The target, a phasin domain-containing protein: MQLDYEPHAALYKYGFNSLLASASGYFDTLRQLRTLQLRTDKEMLAFVQHARDQVDAADTAGALLAVQQSFMLELFGRELAYLRELEKIAREATALTAAAIRSSQSPWQERMAQIAEGAAQFLSQGNGAGGDRQGDAAAADRHAQPTA

The starting binder, a 93-residue minibinder: ESKKFFSFFPLVFFLFFATRRAAEIFDAVLVERVEARVARIEQDDDDDDDDDDRRRRLRRAARRALRALRRFRRKLRRARRLLRRLARRFRRA

A model of the two together, with the target as the first chain:
Amino acid sequence: MQLDYEPHAALYKYGFNSLLASASGYFDTLRQLRTLQLRTDKEMLAFVQHARDQVDAADTAGALLAVQQSFMLELFGRELAYLRELEKIAREATALTAAAIRSSQSPWQERMAQIAEGAAQFLSQGNGAGGDRQGDAAAADRHAQPTA
Amino acid sequence: ESKKFFSFFPLVFFLFFATRRAAEIFDAVLVERVEARVARIEQDDDDDDDDDDRRRRLRRAARRALRALRRFRRKLRRARRLLRRLARRFRRA
Repeated sequence: MQLDYEPHAALYKYGFNSLLASASGYFDTLRQLRTLQLRTDKEMLAFVQHARDQVDAADTAGALLAVQQSFMLELFGRELAYLRELEKIAREATALTAAAIRSSQSPWQERMAQIAEGAAQFLSQGNGAGGDRQGDAAAADRHAQPTA
Repeated sequence: ESKKFFSFFPLVFFLFFATRRAAEIFDAVLVERVEARVARIEQDDDDDDDDDDRRRRLRRAARRALRALRRFRRKLRRARRLLRRLARRFRRA
């Protein structure tokens, strides 16, 4: 048997692993975003309910104005915190994309472009749960002699 | 007195909902690009080019995504500055 099969398999594995790494980065960004949104929504629900309780307990106009002021000040703070966390996620995605472009290698360029396109599509579609590729893992069952 | 509250509350409440939908800011930019891309695909019968053409298209997409991410981050920083300014004006009022 010739060694031609081994070099092609190695190149294919490298390309496939690069694609998987790109998908991993994309889904990690999605996970961070969805986690932030879910956590913030839970916190806002509790915050709003607490404010409703304060309104119900207020029995003077002065008490109601105090509830209003406290609510607005805390709303400002909570929104600033949310925007800060969102920028952090976007900053990390930006840095990853910029680093890939700086590397200028074909496999790396393809991988980073796929991450960036995936992030862009996620924000428009949001349909990333259980991407059904019918992944034919059977095609990856090759007899690569080196195991590392 | 209550005029200050009624002046600030609708603006801040609207800003809160707009920034909570920050993913839709990304979506609006992506929808515009997707619509343009679909129109190109329907009008163009692009040939089956070699891998070099595919790589060039992917590089252009990566640059577009990078620009969109940087623009989104600038919008986030602007929104944070606006919110801080509104909070200061509310405290002074």

The site ran along the target's helices, from a hydrophobic patch around Met72 and Phe76, past Leu83 and Leu86, to Ala90, Thr94 and Ile101. The target's acidic Asp41, Glu79 and Glu87 offered polar partners along the way, and both binder helices lay against this surface. All structures and binding outcomes here were computed from modelled complexes, and none was measured.

## Mutant 1: positions 19 and 20

With Thr19 to Leu and Arg20 to Tyr installed, the binder was predicted to be inferior to the start, which remained the reference, the best design so far. On the binder's first helix, Thr19 had hydrogen-bonded to target Glu79, and Arg20 had formed a salt bridge with target Asp41. The mutant could not be placed reliably, perhaps because those acids lost favourable partners.

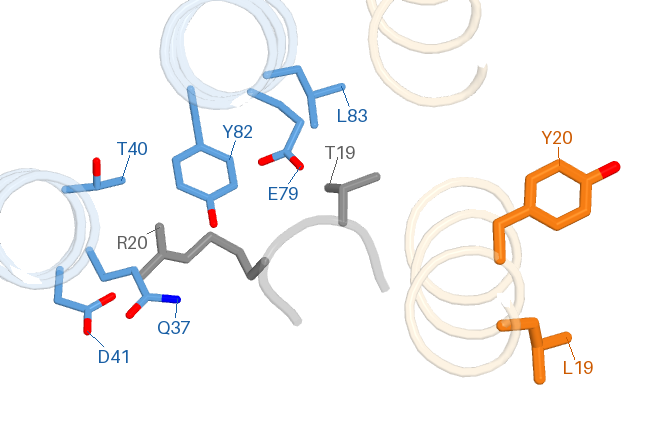
Arg20 to Tyr and Thr19 to Leu overlaid on the reference pose, with old side chains gray, new ones orange, and target residues including Asp41, Glu79 and Tyr82 blue. Dashes in these pictures mark polar contacts in a single prediction; a bond that most other predictions lack is treated as absent in the text.

## Mutant 2: positions 16, 72, 77 and 86

Edited by Phe16 to Leu, Phe72 to Tyr, Arg77 to Thr and Leu86 to Val, the binder was expected to bind less strongly. No dependable pose emerged. The edits shrank side chains that had met target Met44 and Phe76, added a hydroxyl near target Leu86 and removed a salt bridge to target Glu87, so the cause was unclear.

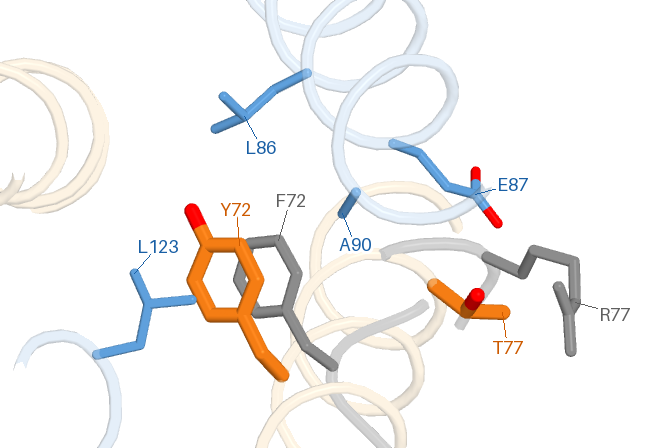
Phe72 to Tyr and Arg77 to Thr beside target Leu86, Glu87 and Ala90.

## Mutant 3: positions 9, 69, 72 and 80

The mutant carrying Phe9 to Leu, Leu69 to Thr, Phe72 to Met and Arg80 to Gln had a looser predicted grip. Binder Phe9 had rested on target Phe71 and Met72, while the other residues had lined the target helix from Leu83 to Thr94. Thinner hydrophobic packing may explain why it found no convincing placement.

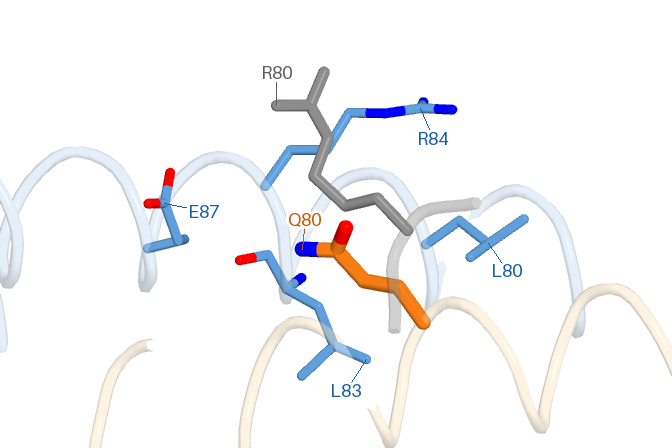
Arg80 to Gln among target Leu80, Leu83, Arg84 and Glu87.

## Mutant 4: positions 23, 66, 69 and 80

Installing Ala23 to Gln, Leu66 to Phe, Leu69 to Val and Arg80 to Val gave a far inferior binder in the prediction. Its position was uncertain. The original leucines had covered target Ala93, Thr94, Thr97 and Ile101. Reshaping them may have spoiled that fit, and the new valines, being beta-branched, may have weakened the second helix.

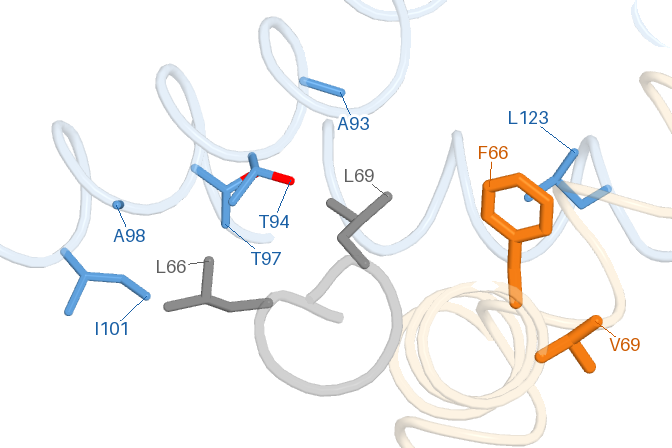
Leu69 to Val and Leu66 to Phe on the reference pose, near target Ala93, Thr94, Thr97 and Ile101.

## Mutant 5: positions 65 and 73

After Ala65 to Leu and Arg73 to His, the binder was computed to bind less strongly. Binder Ala65 had made no lasting contact, while Arg73 had lain against target Ala90 and Arg91. Removing a positive charge beside another might have seemed helpful, and without a trustworthy pose the loss went unexplained.

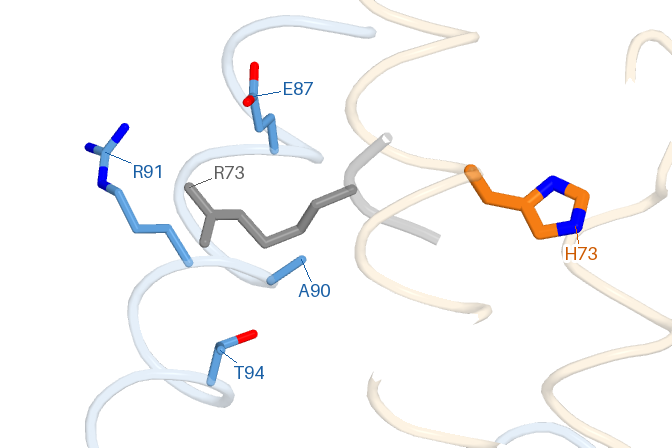
Arg73 to His on the reference pose, beside target Glu87, Ala90 and Arg91.

## Mutant 6: positions 69, 77, 84 and 90

With Leu69 to Phe, Arg77 to Met, Arg84 to Thr and Phe90 to Arg, the modelled grip was far looser. Binder Phe90 had nestled among target Gln69, Met72, Leu73 and Phe76. A charge in that largely hydrophobic patch was a plausible culprit, although the other edits also hit interface residues and no clear pose formed.

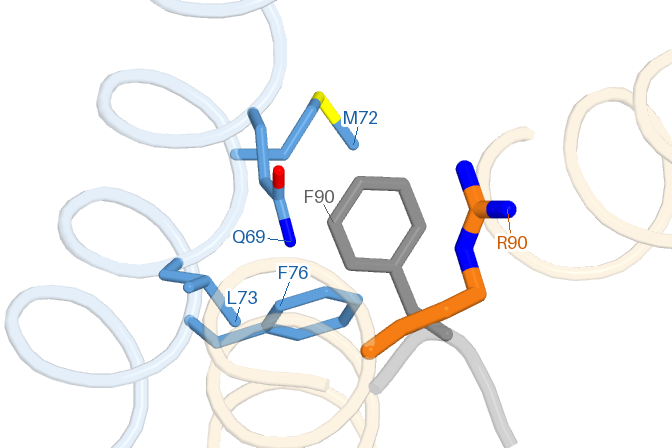
Phe90 to Arg on the reference pose, against target Gln69, Met72, Leu73 and Phe76.

## Mutant 7: positions 8, 16, 27 and 40

With Phe8 to Tyr, Phe16 to Tyr, Asp27 to Glu and Arg40 to Ala installed, the binder was predicted to be superior, and it became the reference. Its Tyr16 stayed against target Glu79 and added a hydrogen bond to target Asp41. Where Asp27 had lacked a steady partner, the longer Glu27 reached target Leu30 and formed a salt bridge with target Arg34. Binder Tyr8 only grazed the surface, and position 40 stayed clear.

The pose shifted, bringing binder Ala23, Phe26 and Leu30 onto target Leu86, Ala93 and Thr29, respectively, and breaking binder Arg77's salt bridge. The new polar pairs probably helped, though no edit was tested alone.

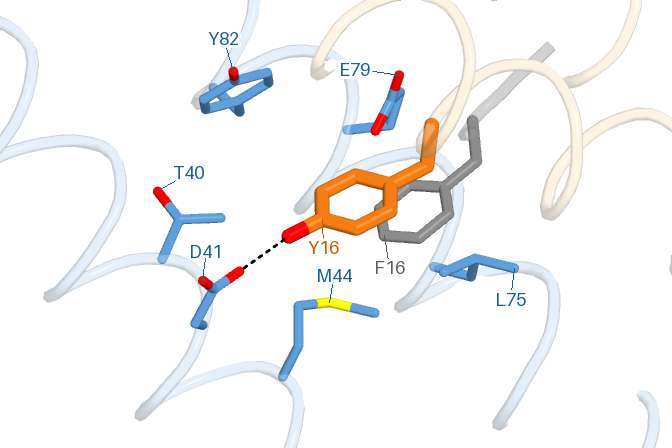
Phe16 to Tyr among target Thr40, Asp41, Met44 and Glu79.

## Mutant 8: positions 5 and 23

Edited by Phe5 to Tyr and Ala23 to Trp, the new reference was expected to bind far less strongly. Binder Phe5 had touched target Gln68 and Met72, and the small Ala23 had sat against target Leu86. There may have been no room for an indole at 23, but the model was too uncertain to confirm a clash.

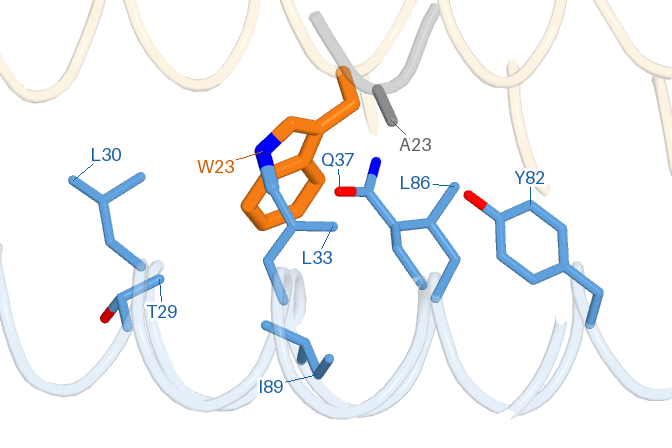
Ala23 to Trp near target Leu33, Gln37, Tyr82 and Leu86.

## Mutant 9: positions 15, 26, 76 and 91

Leu15 to Arg, Phe26 to Glu, Leu76 to Asn and Arg91 to Leu left the predicted grip much looser, with no reliable pose. Binder Phe26 had fitted among target Thr29, Leu33, Ile89, Ala90 and Ala93, and binder Leu76 against target Leu86 and Glu87. Burying a carboxylate and an amide in such mostly nonpolar surroundings was probably costly.

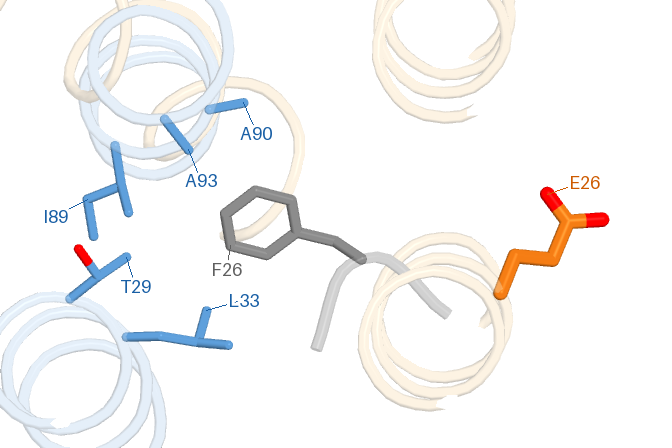
Phe26 to Glu on the reference pose, among target Thr29, Leu33, Ile89, Ala90 and Ala93.

## Mutant 10: positions 6 and 73

Phe6 to His and Arg73 to Lys made an inferior binder in the prediction. Position 6 had no steady contact either way. In the current reference, binder Arg73 formed a salt bridge with target Glu87 and lay against target Ala90 and Arg91; the shorter lysine kept only Ala90. As the pose shifted, binder Arg80 took over the bridge, but Phe26 lost target Ala93. Lost packing may therefore have mattered more than charge.

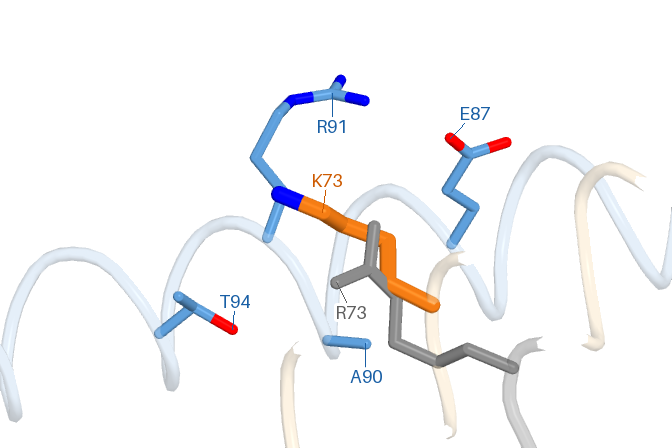
Arg73 to Lys beside target Glu87, Ala90 and Arg91.

## Mutant 11: positions 33 and 34

After Arg33 to Gly and Val34 to Phe, the binder was computed to bind far more strongly, and both edits were carried forward. On the first helix, Val34 had reached only target Tyr26, whereas the phenyl ring spread across target Ser22, Ala23 and Tyr26. Binder Arg33 had merely brushed target Thr97 and Ala100, and glycine made no steady contact.

The pose moved, adding contacts from binder Phe26, Ile41 and Leu66 to target Leu86, Ser18 and Thr94, respectively, although Tyr16 lost its hydrogen bond to target Asp41. Broader packing was the likely benefit, but removing the arginine may also have let the helix settle.

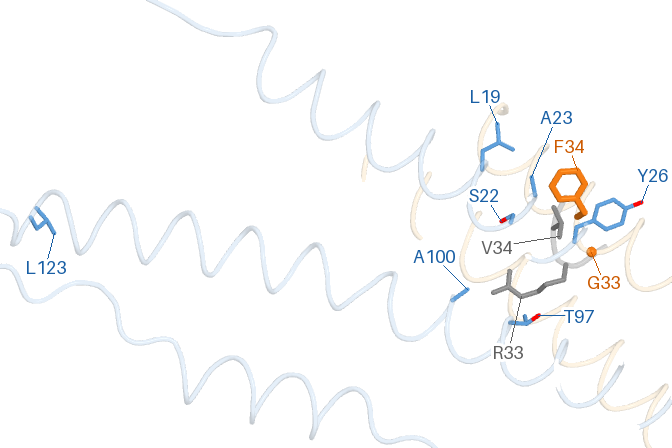
Val34 to Phe and Arg33 to Gly with target Ser22, Ala23, Tyr26, Thr97 and Ala100.

## Mutant 12: positions 19, 65, 86 and 87

With Thr19 to Arg, Ala65 to Gln, Leu86 to Ile and Ala87 to Trp, the modelled grip was hardly tighter or looser, and the reference stood. Binder Arg19 replaced the hydrogen bond to target Glu79 with a salt bridge, Gln65 skimmed target Thr97, and Ile86 kept target Phe76. Binder Trp87 added target Leu73 and Leu80, while Phe90 lost target Gln69. The extra contacts brought no evident net gain.

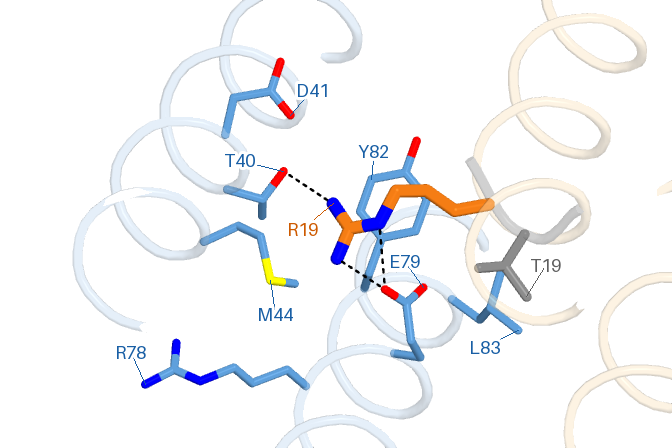
Thr19 to Arg near target Glu79, Tyr82 and Leu83.

## Mutant 13: positions 27, 41, 66 and 90

With Glu27 to Asp, Ile41 to Leu, Leu66 to Lys and Phe90 to Ala installed, the binder was predicted to be far inferior and could not be placed with confidence. Alanine removed the ring that had covered target Met72, Leu73 and Phe76, and aspartate may have fallen short of target Arg34. The other edits also altered packing residues, so the blame could not be divided.

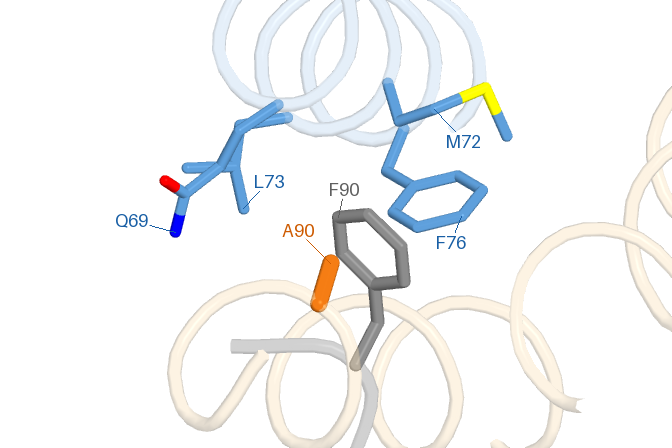
Phe90 to Ala opposite target Gln69, Met72, Leu73 and Phe76.

## Mutant 14: positions 20, 30, 70 and 90

Edited by Arg20 to Ser, Leu30 to Asp, Arg70 to Glu and Phe90 to Gln, the binder was expected to bind much less strongly. No credible pose remained. Binder Leu30 had lain on target Tyr26 and Thr29, and Phe90 on the patch around target Phe76, so making both polar probably weakened widely separated parts of the interface.

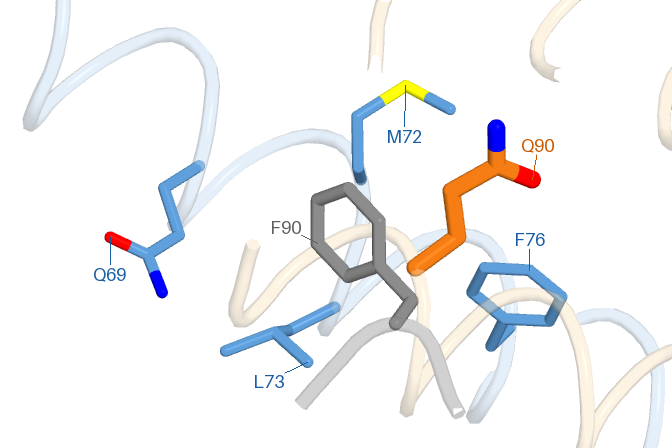
Phe90 to Gln on the reference pose, facing target Gln69, Met72, Leu73 and Phe76.

## Mutant 15: positions 16, 41, 59 and 66

The mutant with Tyr16 to His, Ile41 to Ser, Arg59 to Asn and Leu66 to Phe had a far looser computed grip. Binder Ile41 had covered target Gly15, Ser18 and Leu19, and in the shifted pose serine held none of them. Binder Phe66 kept target Thr94 and Ala98 but lost Thr97 and Ile101, while position 59 stayed marginal. A new hydrogen bond from His16 to target Glu79 apparently could not offset the lost packing.

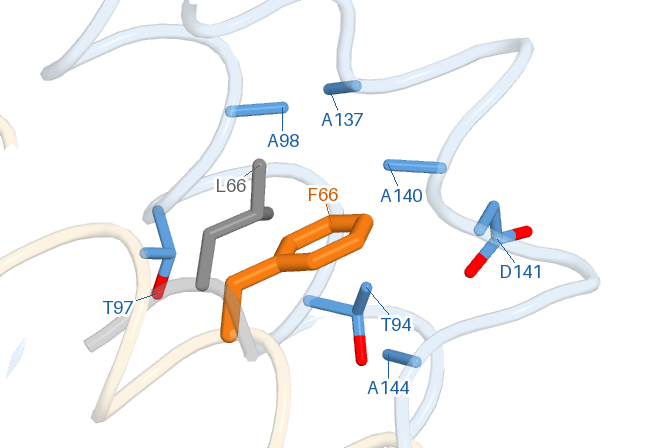
Leu66 to Phe, with the old binder laid onto the new pose, near target Thr94, Thr97 and Ala98.

## Mutant 16: positions 66, 73, 80 and 83

Leu66 to Arg, Arg73 to Leu, Arg80 to Gln and Leu83 to Ile gave a roughly equivalent binder in the prediction and were not kept. Binder Arg66 still lay on target Thr94 and Ile101, presumably through its aliphatic stem. Binder Leu73 preserved packing but gave up the salt bridge to target Glu87, which accepted a hydrogen bond from Gln80. Binder Ile83 lost target Phe76 and Glu79. Gains and losses seemed to cancel.

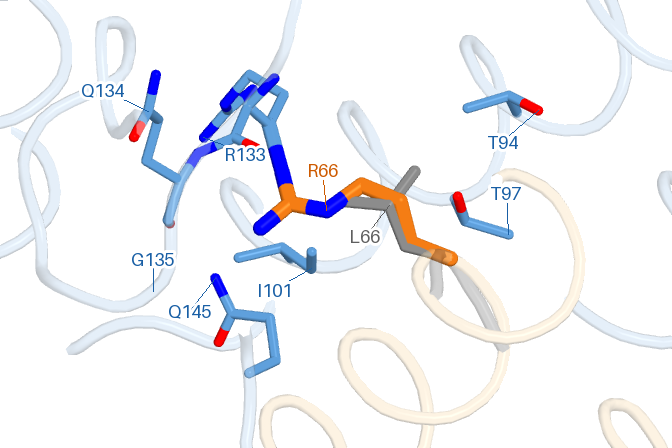
Leu66 to Arg, with the old binder laid onto the new pose, near target Thr94, Thr97 and Ile101.

## Mutant 17: positions 5, 12, 22 and 62

After Phe5 to Gln, Val12 to Ala, Ala22 to Leu and Ala62 to Leu, the binder was predicted to bind more strongly and became the reference. On the second helix, Leu62 kept target Ile101 and added Ala100, a possible source of the gain. However, binder Gln5 only grazed target Gln68, Ala12 kept target Met72 but lost Leu75 and Phe76, and Leu22 remained peripheral. The contacts explained this result only partly.

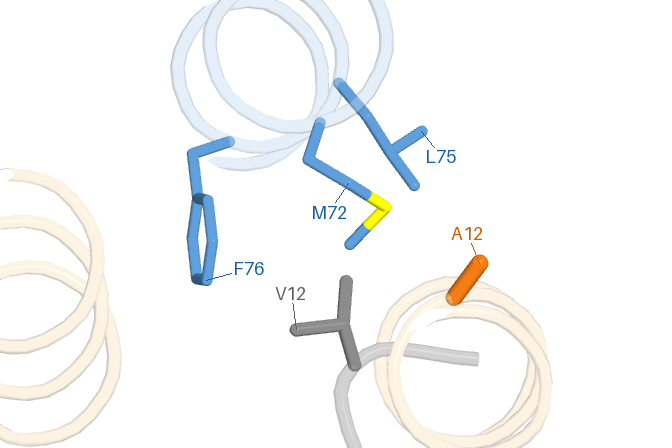
Val12 to Ala beside target Met72, Leu75 and Phe76.

## Mutant 18: positions 20, 27, 76 and 86

With Arg20 to Val, Glu27 to Met, Leu76 to Met and Leu86 to Asp, the expected grip was far looser, and the pose was unresolved. Binder Arg20 and Glu27 had formed salt bridges with target Glu79 and Arg34, which nonpolar replacements could not make. Putting a charge where binder Leu86 had met target Phe76 probably added to the cost.

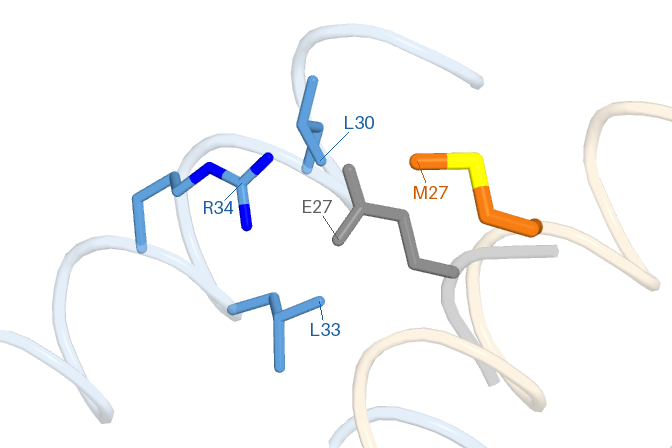
Glu27 to Met on the reference pose, near target Leu30, Leu33 and Arg34.

## What the predictions favoured

The best design was mutant 17, predicted to bind far better than the start, with a confidently modelled interface. It combined the edits of mutants 7, 11 and 17.

Its sequence: ESKKQFSYFPLAFFLYFATRRLAEIFEAVLVEGFEARVAAIEQDDDDDDDDDDRRRRLRRALRRALRALRRFRRKLRRARRLLRRLARRFRRA

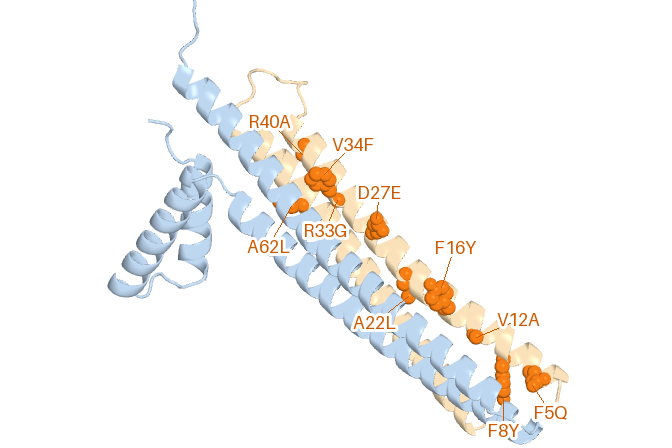
The whole final complex, with the target pale blue, the binder pale orange and side chains that differ from the start as orange spheres.

The predictions favoured a long hydrophobic face across both binder helices. On the first, that meant aromatic Phe26 against target Leu33 and Ile89, Leu30 and aromatic Phe34 around target Tyr26, and aliphatic Ile41 by target Leu19. On the second, leucines at 62, 66, 69 and 76, with Phe72, followed the target helix from Ile101 back to Leu83, while binder Leu83, Leu86 and Phe90 gathered around target Phe76. The favoured polar partners were binder Thr19 and Arg20 for target Glu79, a long acidic side chain at 27 for target Arg34, and binder Arg73 for target Glu87.

Some positions had latitude: arginine at 19 or 66, leucine at 73 and isoleucine at 86 all appeared in mutants with little predicted change. The predictions disfavoured replacing Phe90, putting polar or charged groups at binder positions 26, 30, 41, 76 or 86, adding bulk at 23, and removing Arg20 or Glu27. Since edits always came in groups, each of these warnings remained an inference about the position concerned.